# Side-chain replacements in a minibinder against a Rieske domain protein

The target is a Rieske domain-containing protein from Bacteroidota.

Target sequence: MNRREFISTTCFTCIGGTSLSALLTSCGSTKYVNGALETSGISIPLSEFVYEQKGKLLSRQFVVVHHDELEFPIYVYKISENSYSALWMKCTHQGSELNASGDHLYCSSHGSEFDKTGKVTHGPAEKSLRSFPVTTTIDKIIIELKK

Starting binder: DMKRMIQEIILRLYLARIRLQDELEDLEEELKKDPKNKKVKRKIRIVKMKLRIVERMIEFYIRLHENV

Modelled complex:
């Protein structure tokens, strides 16, 4: 399968493919969220992970958090209702900003790729992404930058 | 206002610490490849000193934020 055929198949199978959860993640637009300052880091409302489609409430798997003071965005992945991971979107190869694509991240400068836990899946990067602890409250998550 | 300004300083200090931690990790790997490199050893010592300063500044501004 060449690159043109792969791209076309992935987009068209969003309607009827057997791997709908993965394809829905690939076909969905990335949600960007402006974070709020906390003493320990940056927070976002839990409601940013919820959206409505055809009268049903659905949950996003990830969001990308930004703030004017952040040099790089933070990829926040929902593991469960009370568990989130947060990845610094700075490539460990040469420090370029990463892009999110579903449950993985990639660097357009030299082609490094990382999974949703920040582990390298394709070089030239050799080190995992920096991650931050996440604290969940009743109505928000806090990405803990003090640690 | 004062509280927001202190929060912005704390955020910038967290970001400075991240940059210094990344630099230290890179230098330690470089030293591992060339253990006799005196320039790298000096750079590590300087980065570690900067980290101690930044961490003390973080502690100071957190306490200031709590008291304002």
């Amino acid at each position: 399968m060449n690159r043109r055929e792969f791209i076309s198949t992935t987009c068209f199978t969003c309607i009827g493919g057997t791997s709908l959860s993965a394809l829905l993640t690939s076909c969905g637009s990335t949600k960007y969220v402006n974070g709020a300052l906390e003493t320990s880091g940056i927070s976002i409302p839990l409601s940013e992970f919820v959206y409505e489609q055809k009268g049903k409430l659905l949950s996003r798997q990830f969001v990308v958090v930004h703030h004017d003071e952040l040099e790089f965005p933070i990829y926040v992945y929902k593991i469960s209702e009370n568990s989130y991971s947060a990845l610094w979107m700075k490539c460990t190869h040469q420090g370029s900003e990463l892009n999110a694509s579903g449950d993985h991240l990639y660097c357009s400068s030299h082609g490094s790729e990382f999974d949703k836990t920040g582990k390298v899946t394709h070089g030239p990067a050799e080190k995992s992404l920096r991650s931050f602890p996440v604290t969940t409250t009743i109505d928000k998550i806090i990405i803990e930058l003090k640690k | 206002d004062m509280k927001r300004m202190i929060q912005e300083i704390i955020l910038r200090l967290y970001l400075a610490r991240i940059r210094l931690q990344d630099e230290l990790e890179d230098l330690e790997e470089e030293l591992k490849k060339d253990p006799k490199n005196k320039k790298v050893k000096r750079k590590i010592r300087i980065v570690k000193m900067k980290l101690r300063i930044v961490e003390r500044m973080i502690e100071f501004y957190i306490r200031l934020h709590e008291n304002v």

All structures and outcomes here come from modelling and scoring the interface, and none is confirmed by experiment.

## L15Q

Binder Leu15 rests against the target's Glu69, Leu70 and Trp88. What does a polar glutamine do here?

Prediction: Computed binding goes up sharply, and this variant becomes the working design. Gln15 still touches target Leu70 and Trp88 and adds hydrogen bonds to the backbone of Glu69 and Glu71. Its amide probably satisfies polar loop groups that leucine cannot.

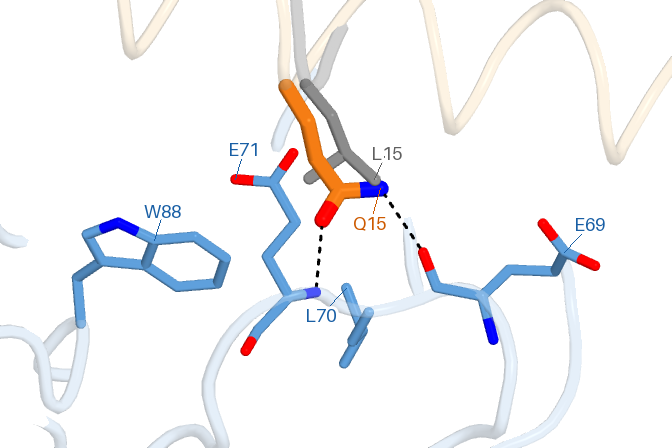
L15Q beside target Glu69, Leu70, Glu71 and Trp88, with the old side chain gray, the new orange and target residues blue. These views use one predicted model apiece and draw its polar contacts as dashes; the text goes by what most predictions agree on, which may be fewer bonds.

## L11W and D22E

Binder Leu11 contacts target Ile42, Glu69 and Leu70, while binder Asp22 forms salt bridges with target Lys90 and Arg130. How do larger replacements fare?

Prediction: The variant falls far behind. Trp11 reaches more of the target, including the backbone of Glu38 and Gly41, but Glu22 pairs only with target Lys90. Binder Gln15 also leaves target Trp88, so the bulky ring may displace the helix.

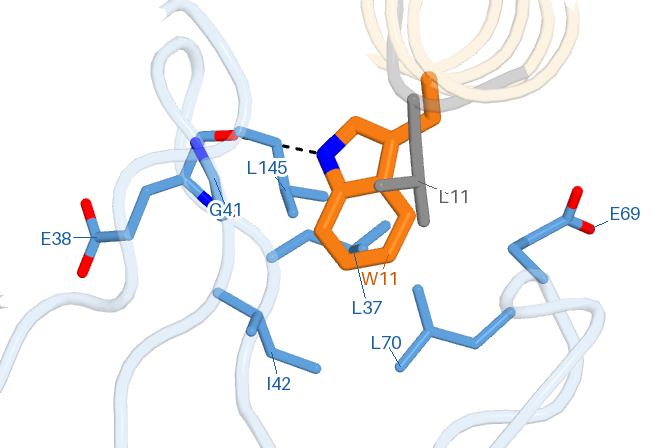
L11W among target Leu37, Glu38, Gly41, Ile42, Glu69 and Leu70.

## Y14L, Q15L and R19K

Binder Tyr14 hydrogen-bonds to the target backbone at Thr39, as Gln15 does at Glu69 and Glu71. Binder Arg19 pairs with target Glu71. What if all three change?

Prediction: This is a much poorer predicted binder. Lys19 preserves the salt bridge, but neither leucine can make those hydrogen bonds, which is the likely cost.

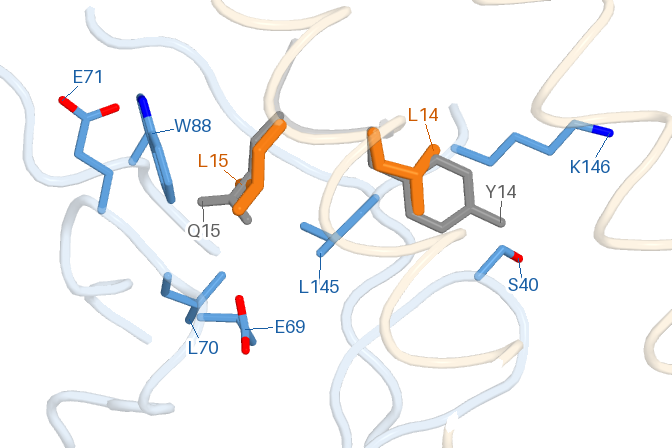
Y14L and Q15L with target Ser40, Glu69, Leu70, Glu71, Trp88 and Leu145.

## Y14W, E25F and I62V

Binder Tyr14 bonds to target Thr39, Glu25 pairs with target Lys127, and Ile62, on the second helix, touches target Thr39 and Lys146. What follows from replacing them?

Prediction: The variant is inferior by the score. Trp14 keeps its neighbours without the hydrogen bond, Phe25 gives up the salt bridge, and Val62 has no lasting contact. Any of these losses could contribute.

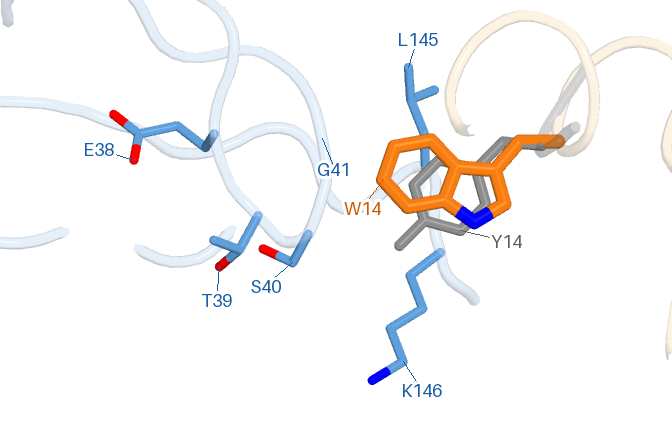
Y14W near target Thr39, Ser40, Gly41, Leu145 and Lys146.

## I18Y

Binder Ile18 sits against the target's Trp88, Arg130 and Phe132. How does tyrosine compare?

Prediction: The replacement is predicted to be strongly deleterious. The binder can no longer be placed reliably, so its contacts are unknown. The ring may be too large for this spot.

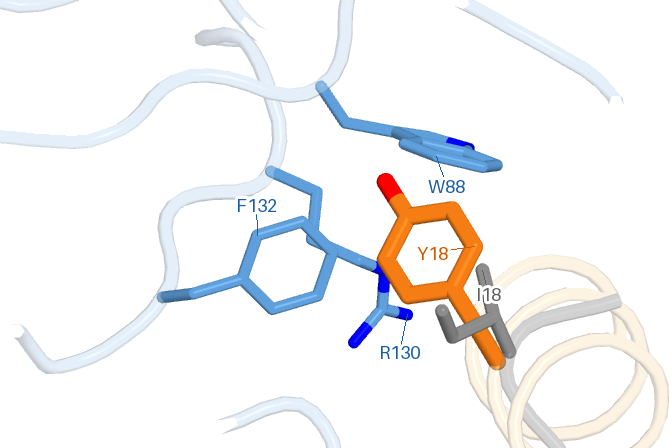
I18Y overlaid on the working design's pose, with target Trp88, Arg130 and Phe132.

## L11Y, I18S and H65Y

Binder Leu11 touches target Ile42, Glu69 and Leu70, Ile18 lies by target Trp88 and Phe132, and His65 hydrogen-bonds to target Thr39. What do two tyrosines and a serine do?

Prediction: Computed binding drops steeply. No dependable pose emerges, so contacts cannot explain the result or single out one replacement.

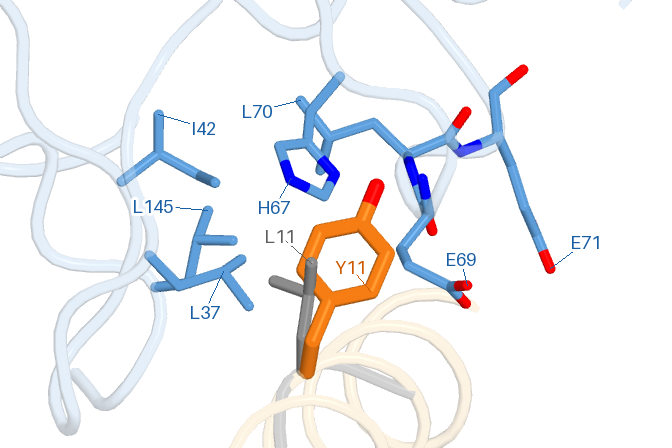
L11Y overlaid on the working design's pose, near target Leu37, Ile42, Glu69 and Leu70.

## E8R and Q21E

Binder Glu8 lies against target Glu69, and binder Gln21 hydrogen-bonds to target Arg130. What happens when their charges change?

Prediction: The variant comes out ahead and becomes the working design. Arg8 forms a salt bridge with target Glu69, and Glu21 forms one with target Arg130. Removing a repulsion and matching opposite charges plausibly helps, though the two contributions are not separated.

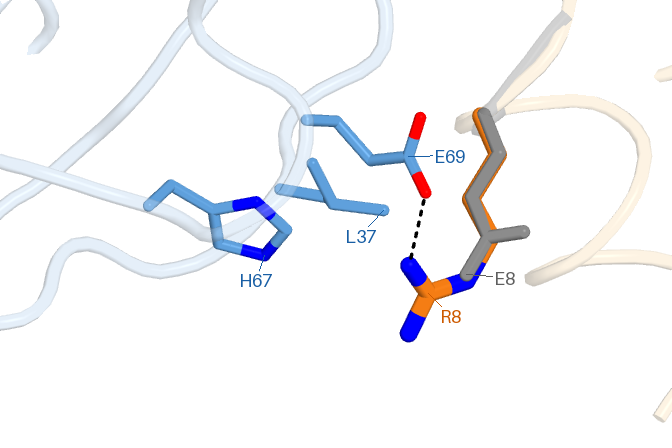
E8R with target Leu37, His67 and Glu69.

## D22E

Binder Asp22 bridges the target's Lys90 and Arg130. Does a longer acid matter on its own?

Prediction: It is predicted to be neutral, and Asp22 stays. Glu22 pairs only with target Lys90, so its link to Arg130 seems dispensable here. That points to L11W in the earlier pair, although binder Glu21 may now be compensating.

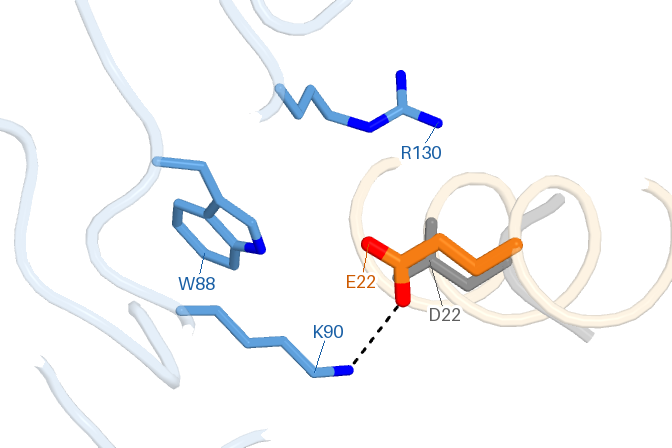
D22E with target Trp88, Lys90 and Arg130.

## Y14T, E25D and D26L

Binder Tyr14 spans target Thr39, Ser40, Leu145 and Lys146. Target Lys127 is grazed by binder Glu25 and paired with binder Asp26. How does this combination fare?

Prediction: Computed binding goes down. Thr14 touches only target Leu145, Asp25 remains marginal, and Leu26 loses the salt bridge. Binder Arg8 loses its own as well, so the cost may be spread over several sites.

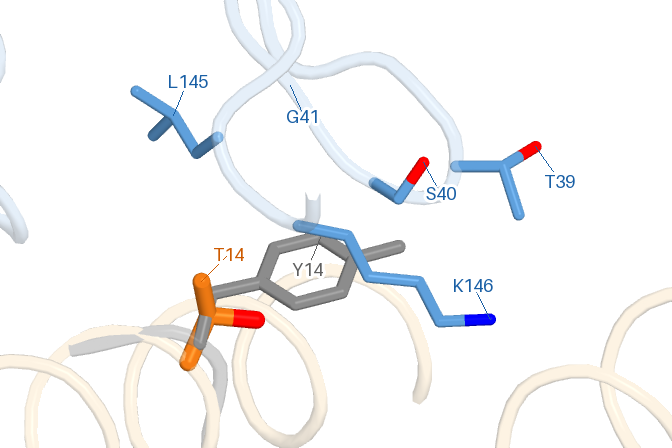
Y14T with target Thr39, Ser40, Leu145 and Lys146.

## Q7E, R8N and E29W

Binder Gln7 touches target Leu37, while binder Arg8 and Glu29 pair with target Glu69 and Lys127, respectively. What comes of changing both ends of this helix?

Prediction: The variant is far inferior by the score. Glu7 still touches target Leu37, but Asn8 and Trp29 only skim the surface. Losing a salt bridge at each end is a likely cause.

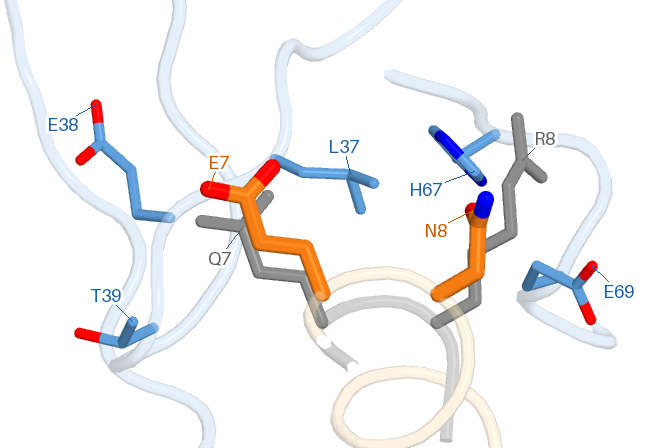
R8N and Q7E near target Leu37, His67 and Glu69.

## I62K

Binder Ile62 leans on target Thr39. What does a flexible, charged lysine do there?

Prediction: Computed binding is about unchanged, and the working design keeps Ile62. Lys62 only brushes target Thr39, and binder Tyr14 and Arg17 lose contact with target Lys146. These contacts apparently matter little, or are offset by binder Glu21 reaching target Lys147.

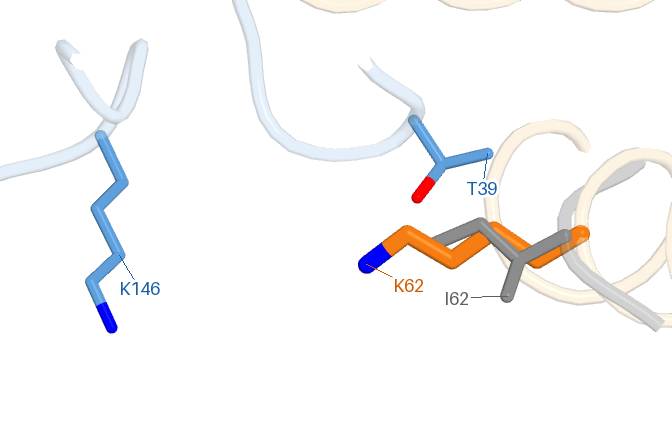
I62K with target Thr39 and Lys146.

## Q7L, E25D and I62K

Binder Gln7 contacts target Leu37, Glu25 grazes target Lys127, and Ile62 meets target Thr39. What do these replacements do together?

Prediction: The combination is predicted to be beneficial, and all three enter the working design. Leu7 lies along target Leu37, Glu38 and Thr39, while Asp25 and Lys62 make only glancing contact. The backbone of binder Ile18 gains a hydrogen bond to target Arg130. Leucine's broader packing is a plausible reason, but no variant isolates it.

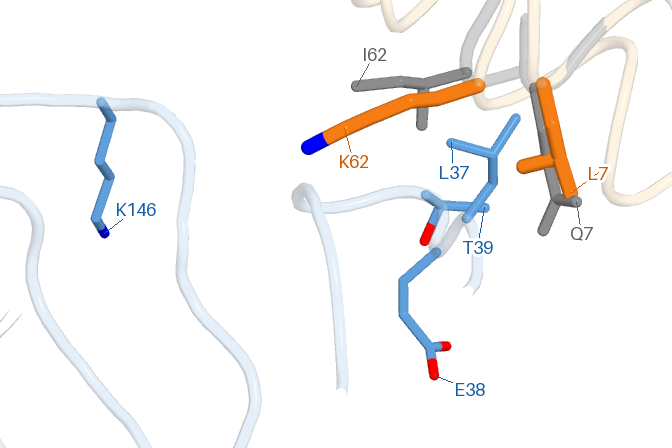
Q7L and I62K with target Leu37, Glu38, Thr39 and Lys146.

## K62Q

Binder Lys62 scarcely reaches target Thr39. Does an uncharged glutamine make a difference?

Prediction: The variant comes out behind. Gln62 remains peripheral, but binder Leu7, Ile18 and Glu21 lose links to target Glu38, Arg130 and Lys147, respectively, while contacts with target Lys146 return. The effect may be indirect, since uncharged isoleucine earlier matched lysine.

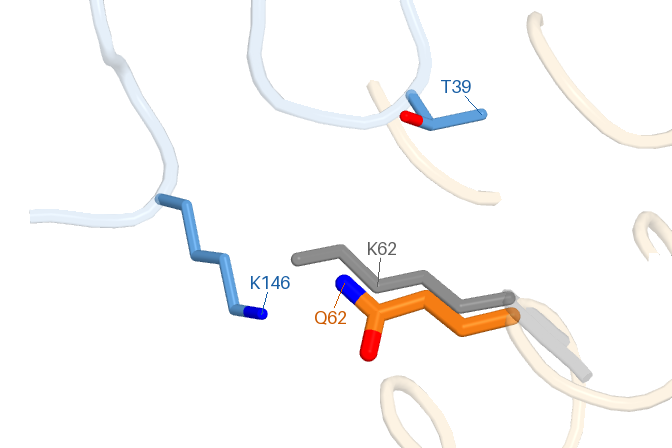
K62Q with target Thr39 and Lys146.

## E21P and D25S

Binder Glu21 pairs with target Arg130 and touches Lys147, while binder Asp25 brushes target Lys127 and Lys147. How do proline and serine compare?

Prediction: This is a far poorer predicted binder. Neither new residue keeps a stable contact. The variant removes negative charge facing a basic patch, and proline probably also distorts the helix.

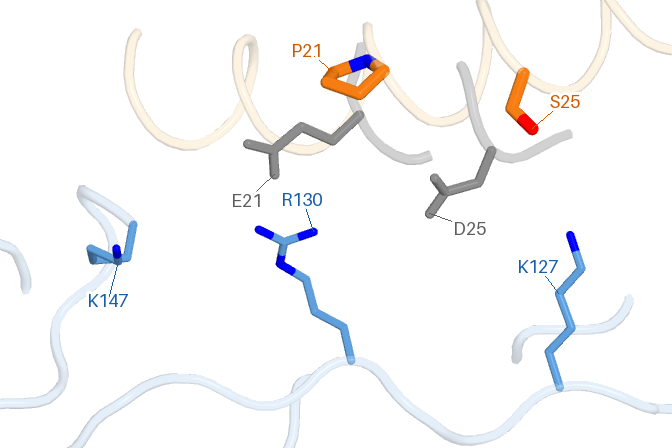
E21P and D25S with target Lys127, Arg130 and Lys147.

## L7W

Binder Leu7 covers target Leu37, Glu38 and Thr39. What does a larger hydrophobic side chain do?

Prediction: Computed binding goes down sharply. Trp7 keeps target Leu37 and Thr39 but loses Glu38, and binder Ile18 loses its backbone bond to target Arg130. The rigid ring may fit this loop badly and shift the helix.

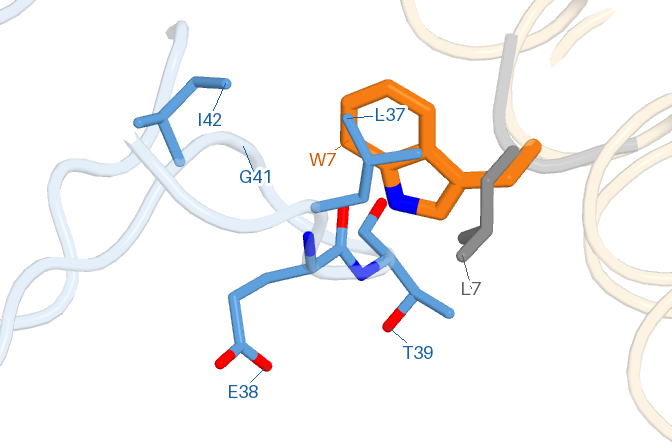
L7W near target Leu37, Glu38 and Thr39.

## I18Y and E21T

Binder Ile18 nestles against target Trp88, Arg130 and Phe132, and binder Glu21 pairs with that same arginine. What if both change?

Prediction: The pair is predicted to be strongly deleterious. Tyr18 bonds to the backbone of target Leu145 but leaves Trp88, and Thr21 trades the salt bridge for a hydrogen bond. Since I18Y alone also fares badly, a poor tyrosine fit probably contributes.

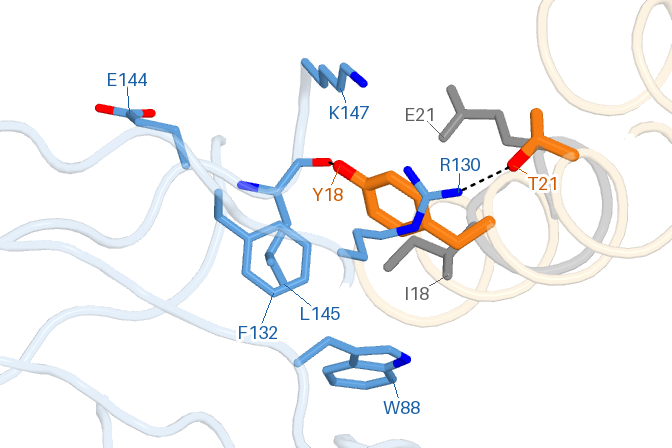
I18Y and E21T with target Trp88, Arg130, Phe132, Leu145 and Lys147.

## What this target wants from a binder

The best design overall carries Q7L, E8R, L15Q, Q21E, E25D and I62K. It is a far better predicted binder than the start, and its interface is modelled with confidence.

Final sequence: DMKRMILRIILRLYQARIRLEDELDDLEEELKKDPKNKKVKRKIRIVKMKLRIVERMIEFYKRLHENV

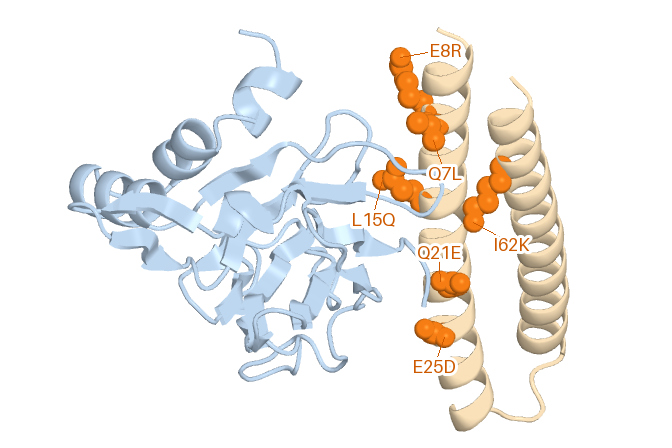
The whole final complex, with the target pale blue, the binder pale orange and side chains that differ from the start as orange spheres.

The predictions favor an interface carried by the binder's first helix, lying mostly against target loops. The clearest gain comes from glutamine at binder position 15, which bonds to the backbone of target Glu69 and Glu71. Binder Tyr14 likewise combines packing with a backbone bond to target Thr39, although its replacements always come with other changes. At binder positions 7, 11 and 18, the predictions favor medium-sized aliphatic side chains: leucine, leucine and isoleucine.

They also favor complementary charges. Binder Arg8, Arg12 and Arg19 face the target's Glu69 and Glu71, while binder Glu21, Asp22, Asp26 and Glu29 face its Lys90, Lys127 and Arg130. Binder position 22 accepts either acid. Position 62 accepts isoleucine or lysine, with glutamine predicted to be poorer than lysine.

The predictions argue against large aromatic rings at binder positions 7 and 18, and probably 11, even where they add contacts. They also disfavor combinations that remove hydrogen bonds to the target backbone, strip away several salt bridges or put proline into the first helix.